Side-chain swaps in a minibinder against an exonuclease domain-containing protein

The target is an exonuclease domain-containing protein from Hyphomicrobiales.

Target sequence: MAKHAVLDAETTGLNSADGDRIIQISAVEVVDLKITGRTFSTYVNPEGREIKLGSYQVHKISKEMVAHAPLYSEVHPRLMEFIGDGQLVIQNKAFDLGFIRAECARVGIAFHHDAVDTIDLARQRWPGAQVGLDALLRRLQIPSSPKAIEALCREVGLDREIEFVDRSTRHDSTIDCLLTAQVFIALCSASEFDLSASNAVSRKPWPFAHQNLNISPLRLD

Starting binder sequence: DESAEEFAEVLQEILEILNAINNNPDSPGMIDKVVAIIENSPQKEQIFAYFFQLVGGNPEAFIDLLEQLEYLEEEAEEYAEKFQEQLQ

Backbone model:
Amino acid sequence: MAKHAVLDAETTGLNSADGDRIIQISAVEVVDLKITGRTFSTYVNPEGREIKLGSYQVHKISKEMVAHAPLYSEVHPRLMEFIGDGQLVIQNKAFDLGFIRAECARVGIAFHHDAVDTIDLARQRWPGAQVGLDALLRRLQIPSSPKAIEALCREVGLDREIEFVDRSTRHDSTIDCLLTAQVFIALCSASEFDLSASNAVSRKPWPFAHQNLNISPLRLD
Amino acid sequence: DESAEEFAEVLQEILEILNAINNNPDSPGMIDKVVAIIENSPQKEQIFAYFFQLVGGNPEAFIDLLEQLEYLEEEAEEYAEKFQEQLQ
Repeated sequence: MAKHAVLDAETTGLNSADGDRIIQISAVEVVDLKITGRTFSTYVNPEGREIKLGSYQVHKISKEMVAHAPLYSEVHPRLMEFIGDGQLVIQNKAFDLGFIRAECARVGIAFHHDAVDTIDLARQRWPGAQVGLDALLRRLQIPSSPKAIEALCREVGLDREIEFVDRSTRHDSTIDCLLTAQVFIALCSASEFDLSASNAVSRKPWPFAHQNLNISPLRLD
Repeated sequence: DESAEEFAEVLQEILEILNAINNNPDSPGMIDKVVAIIENSPQKEQIFAYFFQLVGGNPEAFIDLLEQLEYLEEEAEEYAEKFQEQLQ
């Protein structure tokens, strides 16, 4: 029996080393490559850390929504109980694990969990291919519409109600956990998928390495 | 102006992450975070216009930049054509 917990976090910003905080954390259980319908989700109080505008526009979580949420120190034991003896699965694990480790360090909690990164699995199968979640969903032909997510939740008997939203409207951490779980299952099951085509993109340094951050919008009219 | 301040704030968040990727090229998952901010921004077109200006109004360099962010070539071409017309 192989037990996994697929995890996704929403944050005040993208830099845990610069004091950004977790504001929502969700996880979805996978047992023997099947989504069981057991979930974990909670808001987390960022203790006054301001939510950056770009991050807010992605997840639509306001400071008012998390002002009375539990502290990370209160969330952590509940999260550990949900994971149990399972292994974590995370799309871009350095991001979420970095945030969890920073939260744990701040309050003196030891955290040693690692995770399977779906990006690592994808790179092993398709060296050089695009590895973003939406790219993986397209390549694996995993539908991500609100109707598709609703059908999945009904099929697996999800243990709570969620709002079914398109990722272009907002990123929801439970929906992203479900989508990442499907990617994980497909990658673990796809030894005989047609993997002959790769849309590899060569990465070059961005041309703004010397850019000052004094920015004005380009006027387009 | 609040719109200009909001644009600068979001773009600064994007550029900080892109610069961090330049300093650590083995973090391809952070491209996904940048794209999420762009795609969910009401100022997405202005962000792309800034990228177009950043590469000197060069359509081929702009298309290359967006493809490195995992955008489709066709989408990048559409924006490049639009921005070239607006500069005339």

All structures and binding changes here are computational predictions, not measurements.

Step 1. The swap is A61K in helix 4 of the binder, where the alanine has no lasting contact with the target. As modeled, it appears to leave binding unaffected. The lysine finds no partner either, which probably explains the result, and elsewhere binder P28 loses touch with target V131. The starting design remains the incumbent, meaning the best design so far.

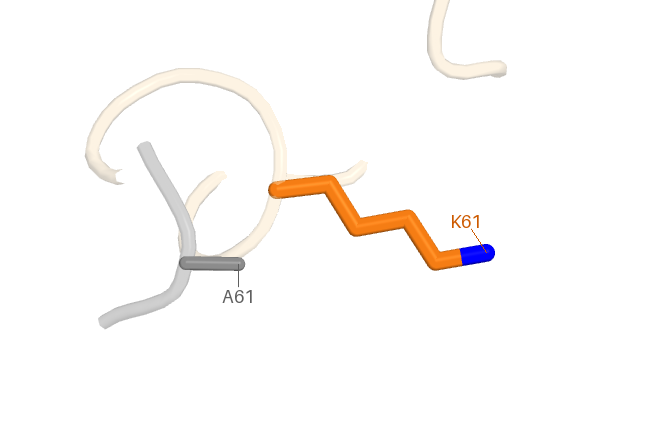
The A61K swap, with the old side chain gray and the new one orange; target residues, otherwise blue, are too distant to be drawn. Dashes in these pictures mark polar contacts in a single prediction; some don't hold up in repeat predictions, and the text doesn't count them.

Step 2. A20M in helix 1 is paired with L72Q in a loop, and neither original residue engages the target steadily. In the prediction, this variant looks like a better binder than the incumbent. M20 lies against target N15, while Q72 only grazes target Q130 and R138. Binder N22 also gains target A209, and binder M30 gains target L14. The long, flexible methionine may fill space that alanine cannot reach, though its effect cannot be separated from that of Q72. Both swaps are carried forward.

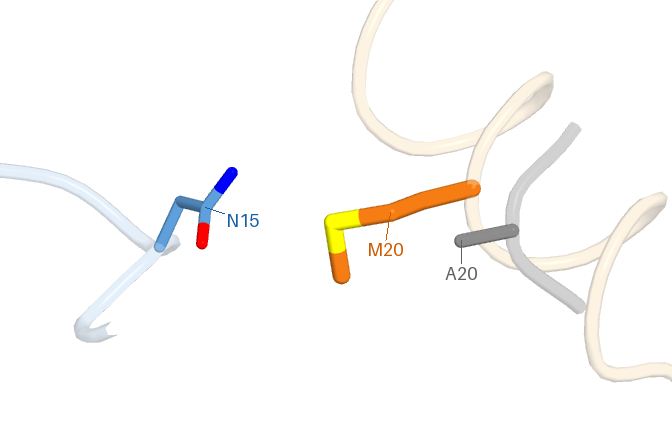
The A20M swap beside target N15.

Step 3. N40H replaces a helix 2 asparagine that rests against target Q57 and V58. The computed outcome is a binder likely tighter than the incumbent. Histidine keeps those neighbors and adds hydrogen bonds to the backbone of target R167 and S168. Elsewhere, binder D26 forms a salt bridge with target R123, and target L14 trades binder M30 for I37. The likely reason for the gain is that the larger polar ring can stay on the target helix while reaching a neighboring loop. This swap earns the credit alone and joins the incumbent.

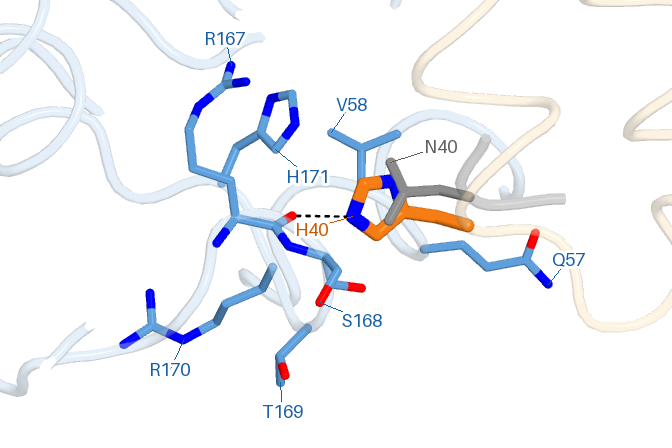
The N40H swap with target Q57, V58 and R167 through H171.

Step 4. P25S, Q68T and E70L come together. Loop residue P25 has no regular partner, Q68 in helix 4 brushes target K204, and loop residue E70 sits against target Q130 and hydrogen bonds to it through the binder backbone. Once these swaps are made, the binder is expected to grip about as tightly as the incumbent. S25 stays out of contact, T68 meets target W206, and L70 keeps Q130 but loses the hydrogen bond. Binder L65 gains target F208, binder E9 leaves target L53, and binder E16 approaches the likewise negative target D18. Gains and losses may cancel, and the swaps are dropped.

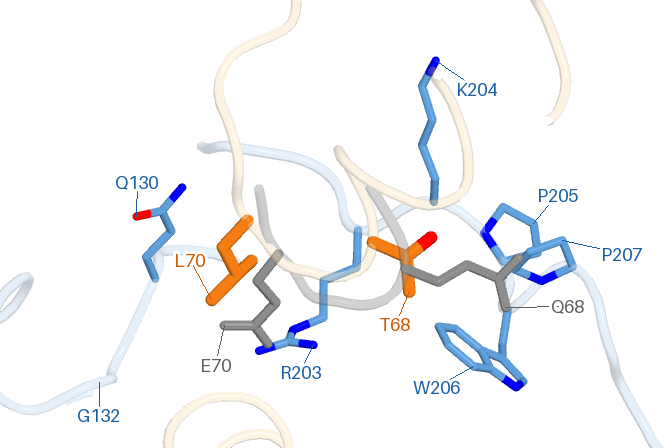
The Q68T and E70L swaps with target Q130, G132 and R203 through P207.

Step 5. E9K changes a helix 1 residue lying on target L53, P25A changes the unengaged loop proline, and Q68D changes the residue skimming target K204. Modeled together, they appear to make no difference to binding. K9 gives up L53, A25 finds no partner, D68 meets target W206, and binder L65 again gains target F208. As with threonine, a shorter residue at position 68 reaches the tryptophan without a net benefit, perhaps because the L53 contact is lost in both variants. The incumbent stands.

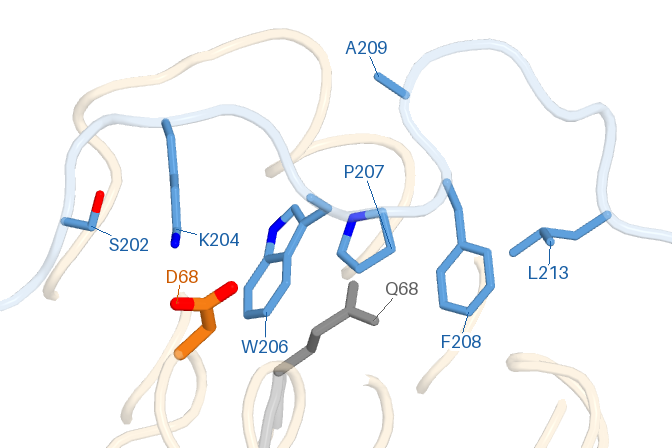
The Q68D swap with nearby target residues, including K204, W206, P207 and F208.

Step 6. V10P alters a helix 1 valine seated on target L53 and G54, while D64E and E67K alter helix 4 residues without stable contacts. The predicted variant looks like a worse binder than the incumbent. P10 keeps the valine's neighbors, E64 stays unengaged, and K67 just reaches target Q130. However, binder E9 loses target L53, and binder E13 loses both its packing against target G54 and its hydrogen bond to that residue's backbone. Proline lacks the amide hydrogen a helix needs, so distortion of helix 1 is a plausible cause, although V10P is not tested alone. The swaps are discarded.

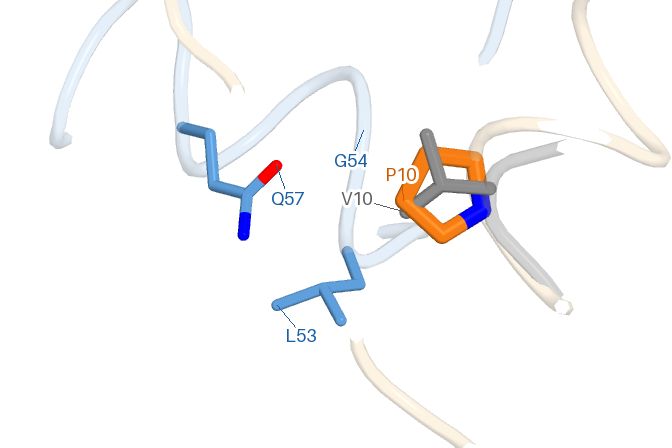
The V10P swap with target L53, G54 and Q57, with the old binder laid onto the new pose.

Step 7. D64N removes a negative charge from a helix 4 position with no persistent target contact. The prediction reads as a binder likely on par with the incumbent. The asparagine is equally unengaged, suggesting that this charge matters little in the current pose. D64 stays.

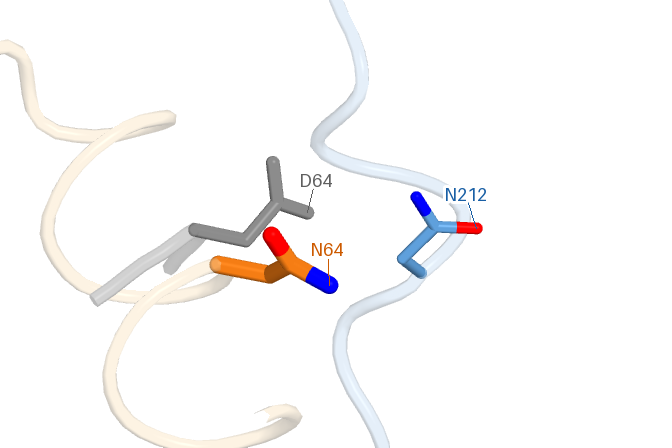
The D64N swap with target N212.

Step 8. I17G, D32P and Q68N are combined. I17 in helix 1 leans on target L14, D32 in helix 2 touches target G132 and hydrogen bonds to the backbone of target L133, and Q68 lightly meets target K204. With these swaps, the binder is predicted to grip more tightly than the incumbent. G17 hardly reaches L14, and P32 exchanges the hydrogen bond for a seat across target V131 and G132. N68 rests on target W206 and hydrogen bonds to the backbone of target K204 and P205. Binder E16 gains a hydrogen bond to target N15 but nears the acidic target D18 and D20. Binder D26 loses its salt bridge to target R123, and binder K33 leaves target L14. The shorter amide at 68 may fit the target backbone well, and proline may be tolerated at 32 because it lies near the start of its helix. No swap can be credited individually, and all three are carried forward.

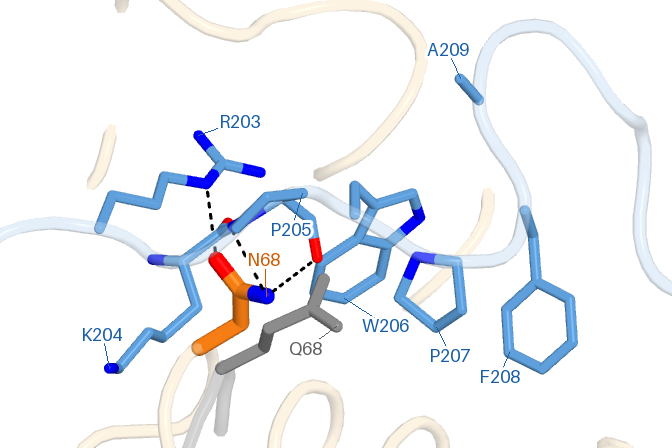
The Q68N swap against target R203 through A209.

Step 9. E67V replaces a helix 4 glutamate that, in the new incumbent, forms a salt bridge with target K204. In the model, binding appears unchanged. Valine loses the bridge and makes no lasting contact in its place. Such an ion pair may be worth little if water competes effectively for both charges. E67 is retained.

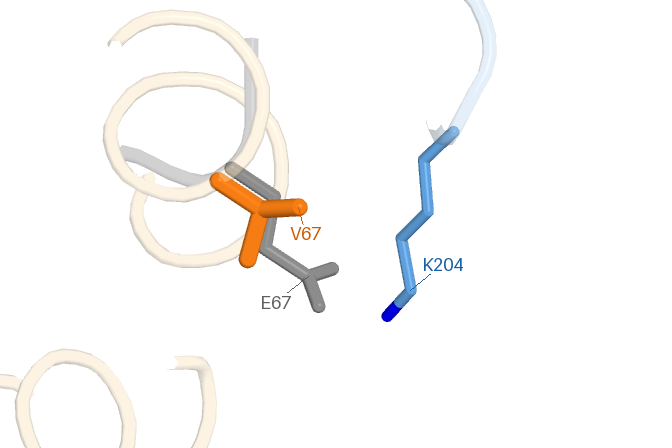
The E67V swap beside target K204.

Step 10. N19Q lengthens a helix 1 residue that contacts target N212 and L213 and hydrogen bonds to the L213 backbone. The computed variant looks like neither a better nor a worse binder than the incumbent. Q19 still touches L213 but bonds to N212 instead. Binder L18 loses target L213, binder N22 stops lying against target W206, and binder N68 loses its bond to target P205. The new hydrogen bond may compensate in part, but the contacts do not fully explain the tie. The swap is not kept.

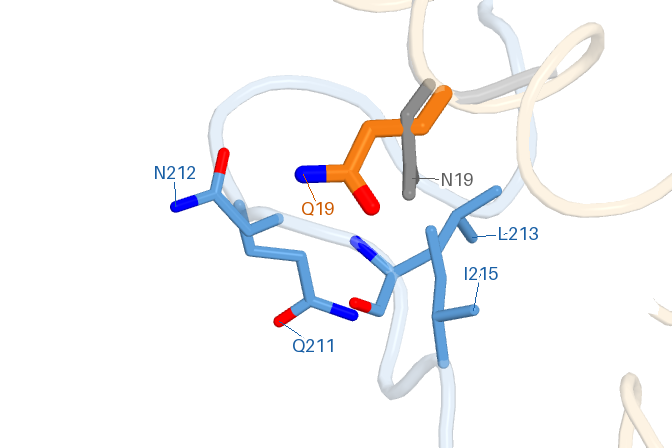
The N19Q swap with target Q211, N212, L213 and I215.

Step 11. D64N returns, now in a design where D64 lies against target K204. The modeled result is a binder likely level with the incumbent. N64 holds the same contact, which therefore seems to depend more on shape than on charge. The incumbent is unchanged.

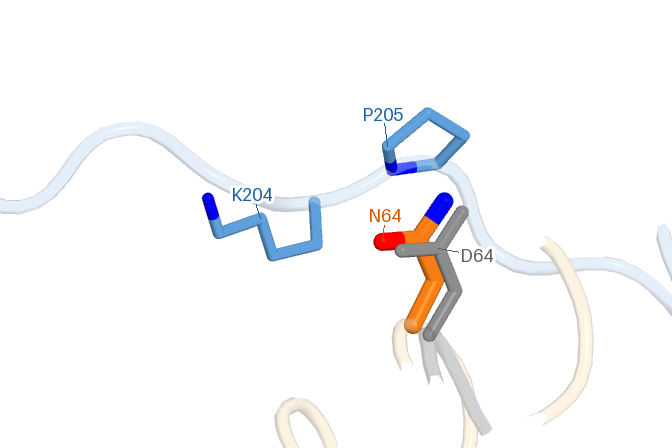
The D64N swap with target K204 and P205.

Step 12. A61K, D64N and E67V all fall in helix 4, where A61 grazes target P207, D64 touches target K204, and E67 forms the salt bridge to that lysine. After these swaps, the expected grip is about as tight as the incumbent's. K61 remains at the edge of P207, while N64 and V67 both rest against K204. Removing acids and adding a base near a target lysine has no evident cost, suggesting that charge matters little here. None is adopted.

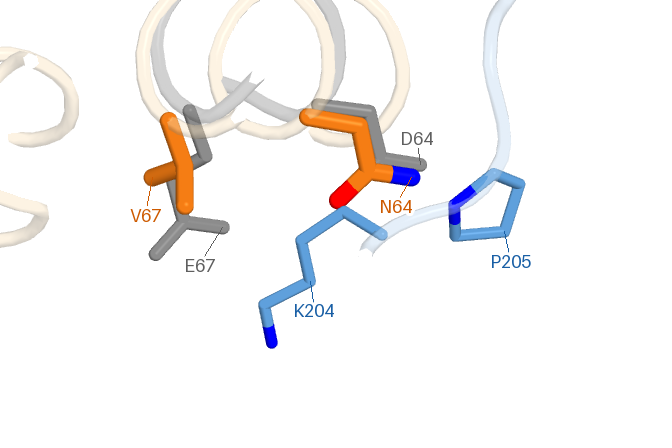
The D64N and E67V swaps with target K204 and P205.

Step 13. E13D shortens a helix 1 glutamate that contacts target K52 and G54 and hydrogen bonds to the backbone of G54 and to both the backbone and side chain of target S55. Modeled binding appears unaffected. D13 keeps K52, G54 and the G54 hydrogen bond, but the bonds to S55 disappear and binder V10 loses target G54. Acidic side chains suit the exposed backbone amides at the start of a helix, and aspartate may preserve enough of that arrangement. E13 stays.

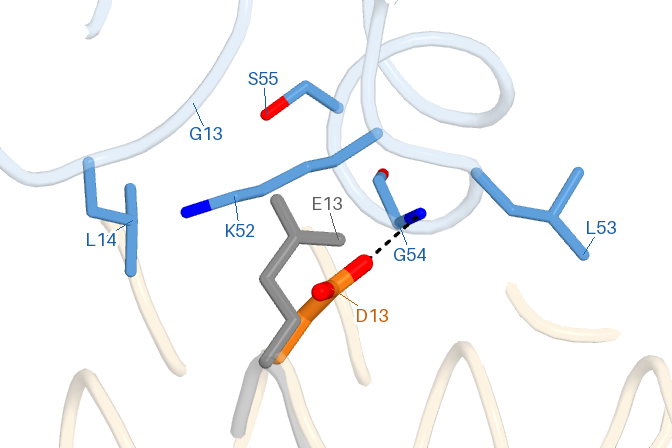
The E13D swap with target G13, L14 and K52 through S55.

Step 14. A8Q changes a helix 1 alanine in faint contact with target I215 and L220, and D64N changes the aspartate on target K204. By prediction, the variant looks no better and no worse than the incumbent. Q8 settles against L220 and N64 keeps K204, but binder Q12 loses I215. One contact with the target's tail may simply replace another. Neither swap is carried forward.

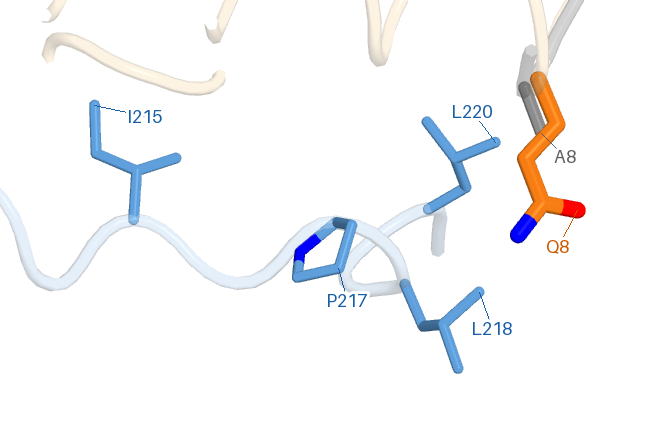
The A8Q swap with target I215, P217, L218 and L220.

Step 15. Q12E puts a charge on a helix 1 residue that lies against target I215. The computed outcome is binding likely comparable to the incumbent's. E12 only skims I215, binder N19 loses its packing and hydrogen bond with target L213, and binder N68 loses its bond to target P205. No new contact offsets these losses, so they may be of little weight. Q12 is retained.

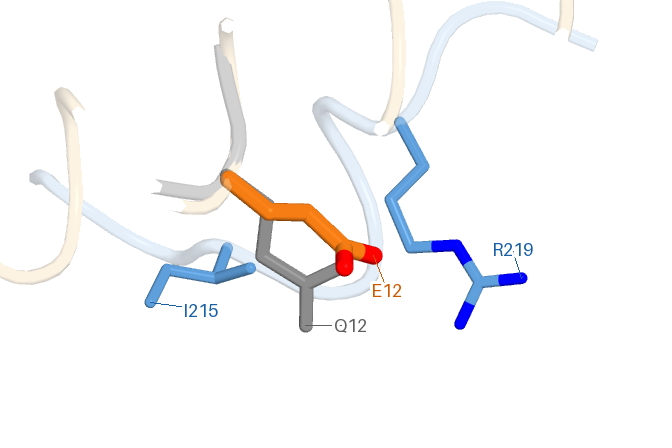
The Q12E swap with target I215 and R219.

Step 16. F7V and N22Q in helix 1 accompany N68Q in helix 4. F7 touches target L220, and both asparagines lie against target W206. N22 also hydrogen bonds to W206 and the backbone of target F208 and Q211, and N68 to the backbone of target K204 and P205. Once the swaps are in, the binder is predicted to hold about as tightly as the incumbent. V7 falls out of contact, Q22 rests on target W206 and A209, and Q68 on target K204 and W206, both without the hydrogen bonds. Binder E16 gains packing against target N15, binder Q12 leaves target I215, and binder N19 loses its bond to target L213. The contacts do not explain the tie, which cautions against crediting step 8 to N68 alone. The incumbent stands.

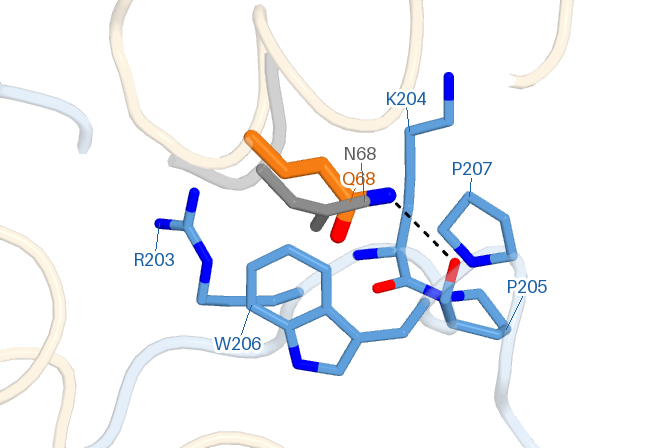
The N68Q swap with target R203 through P207.

Step 17. A61K and D64N replace the alanine at the fringe of target P207 and the aspartate against target K204. When modeled, the pair appears to leave binding as it is. K61 and N64 reproduce the old contacts, again suggesting that this part of helix 4 is indifferent to charge. Neither is kept.

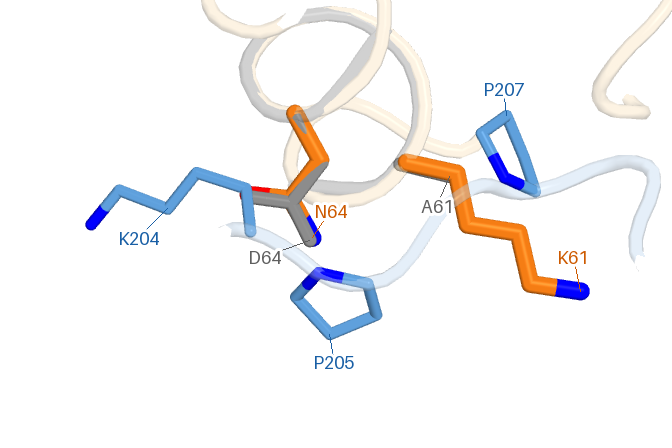
The D64N and A61K swaps with target K204, P205 and P207.

The best design overall is the incumbent from step 8, which carries I17G, A20M, D32P, N40H, Q68N and L72Q. It is predicted to bind far better than the starting design, and its interface is modeled with confidence.

Final binder sequence: DESAEEFAEVLQEILEGLNMINNNPDSPGMIPKVVAIIEHSPQKEQIFAYFFQLVGGNPEAFIDLLENLEYQEEEAEEYAEKFQEQLQ

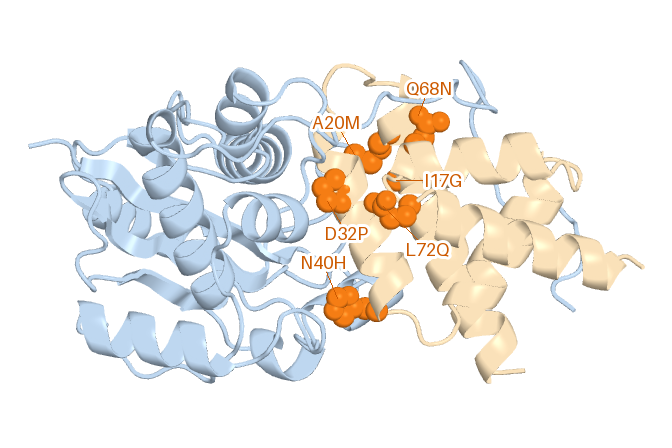
The whole final complex, with the target pale blue, the binder pale orange and the side chains that differ from the start as orange spheres.

The predictions favor a binder that covers the target's nonpolar patches with hydrophobic side chains. Binder L18, I21, L65 and L69 surround target W206, while binder L54, V55 and L65 meet target F208, and binder L15 lies along target L213 to I215. Binder M20, M30 and I37 cover target L14, binder V10 sits on target L53 and G54, and binder P28 and P32 meet target V131.

They also favor polar side chains that reach the target's backbone. Histidine at binder position 40, bonding to target R167 and S168, has the clearest support. Either acid serves at position 13, facing target G54. Asparagines at 19, 22 and 68 bond along the target's long tail, although glutamines are tolerated. Binder G17, M20, P32, N68 and Q72 are supported only as members of their combinations.

The predictions give no reward for adjusting charge at binder positions 61, 64 and 67. The main thing they suggest avoiding is proline at position 10 within helix 1, which, alongside other swaps, accompanies the loss of binder E13's hold on target G54 and weaker predicted binding.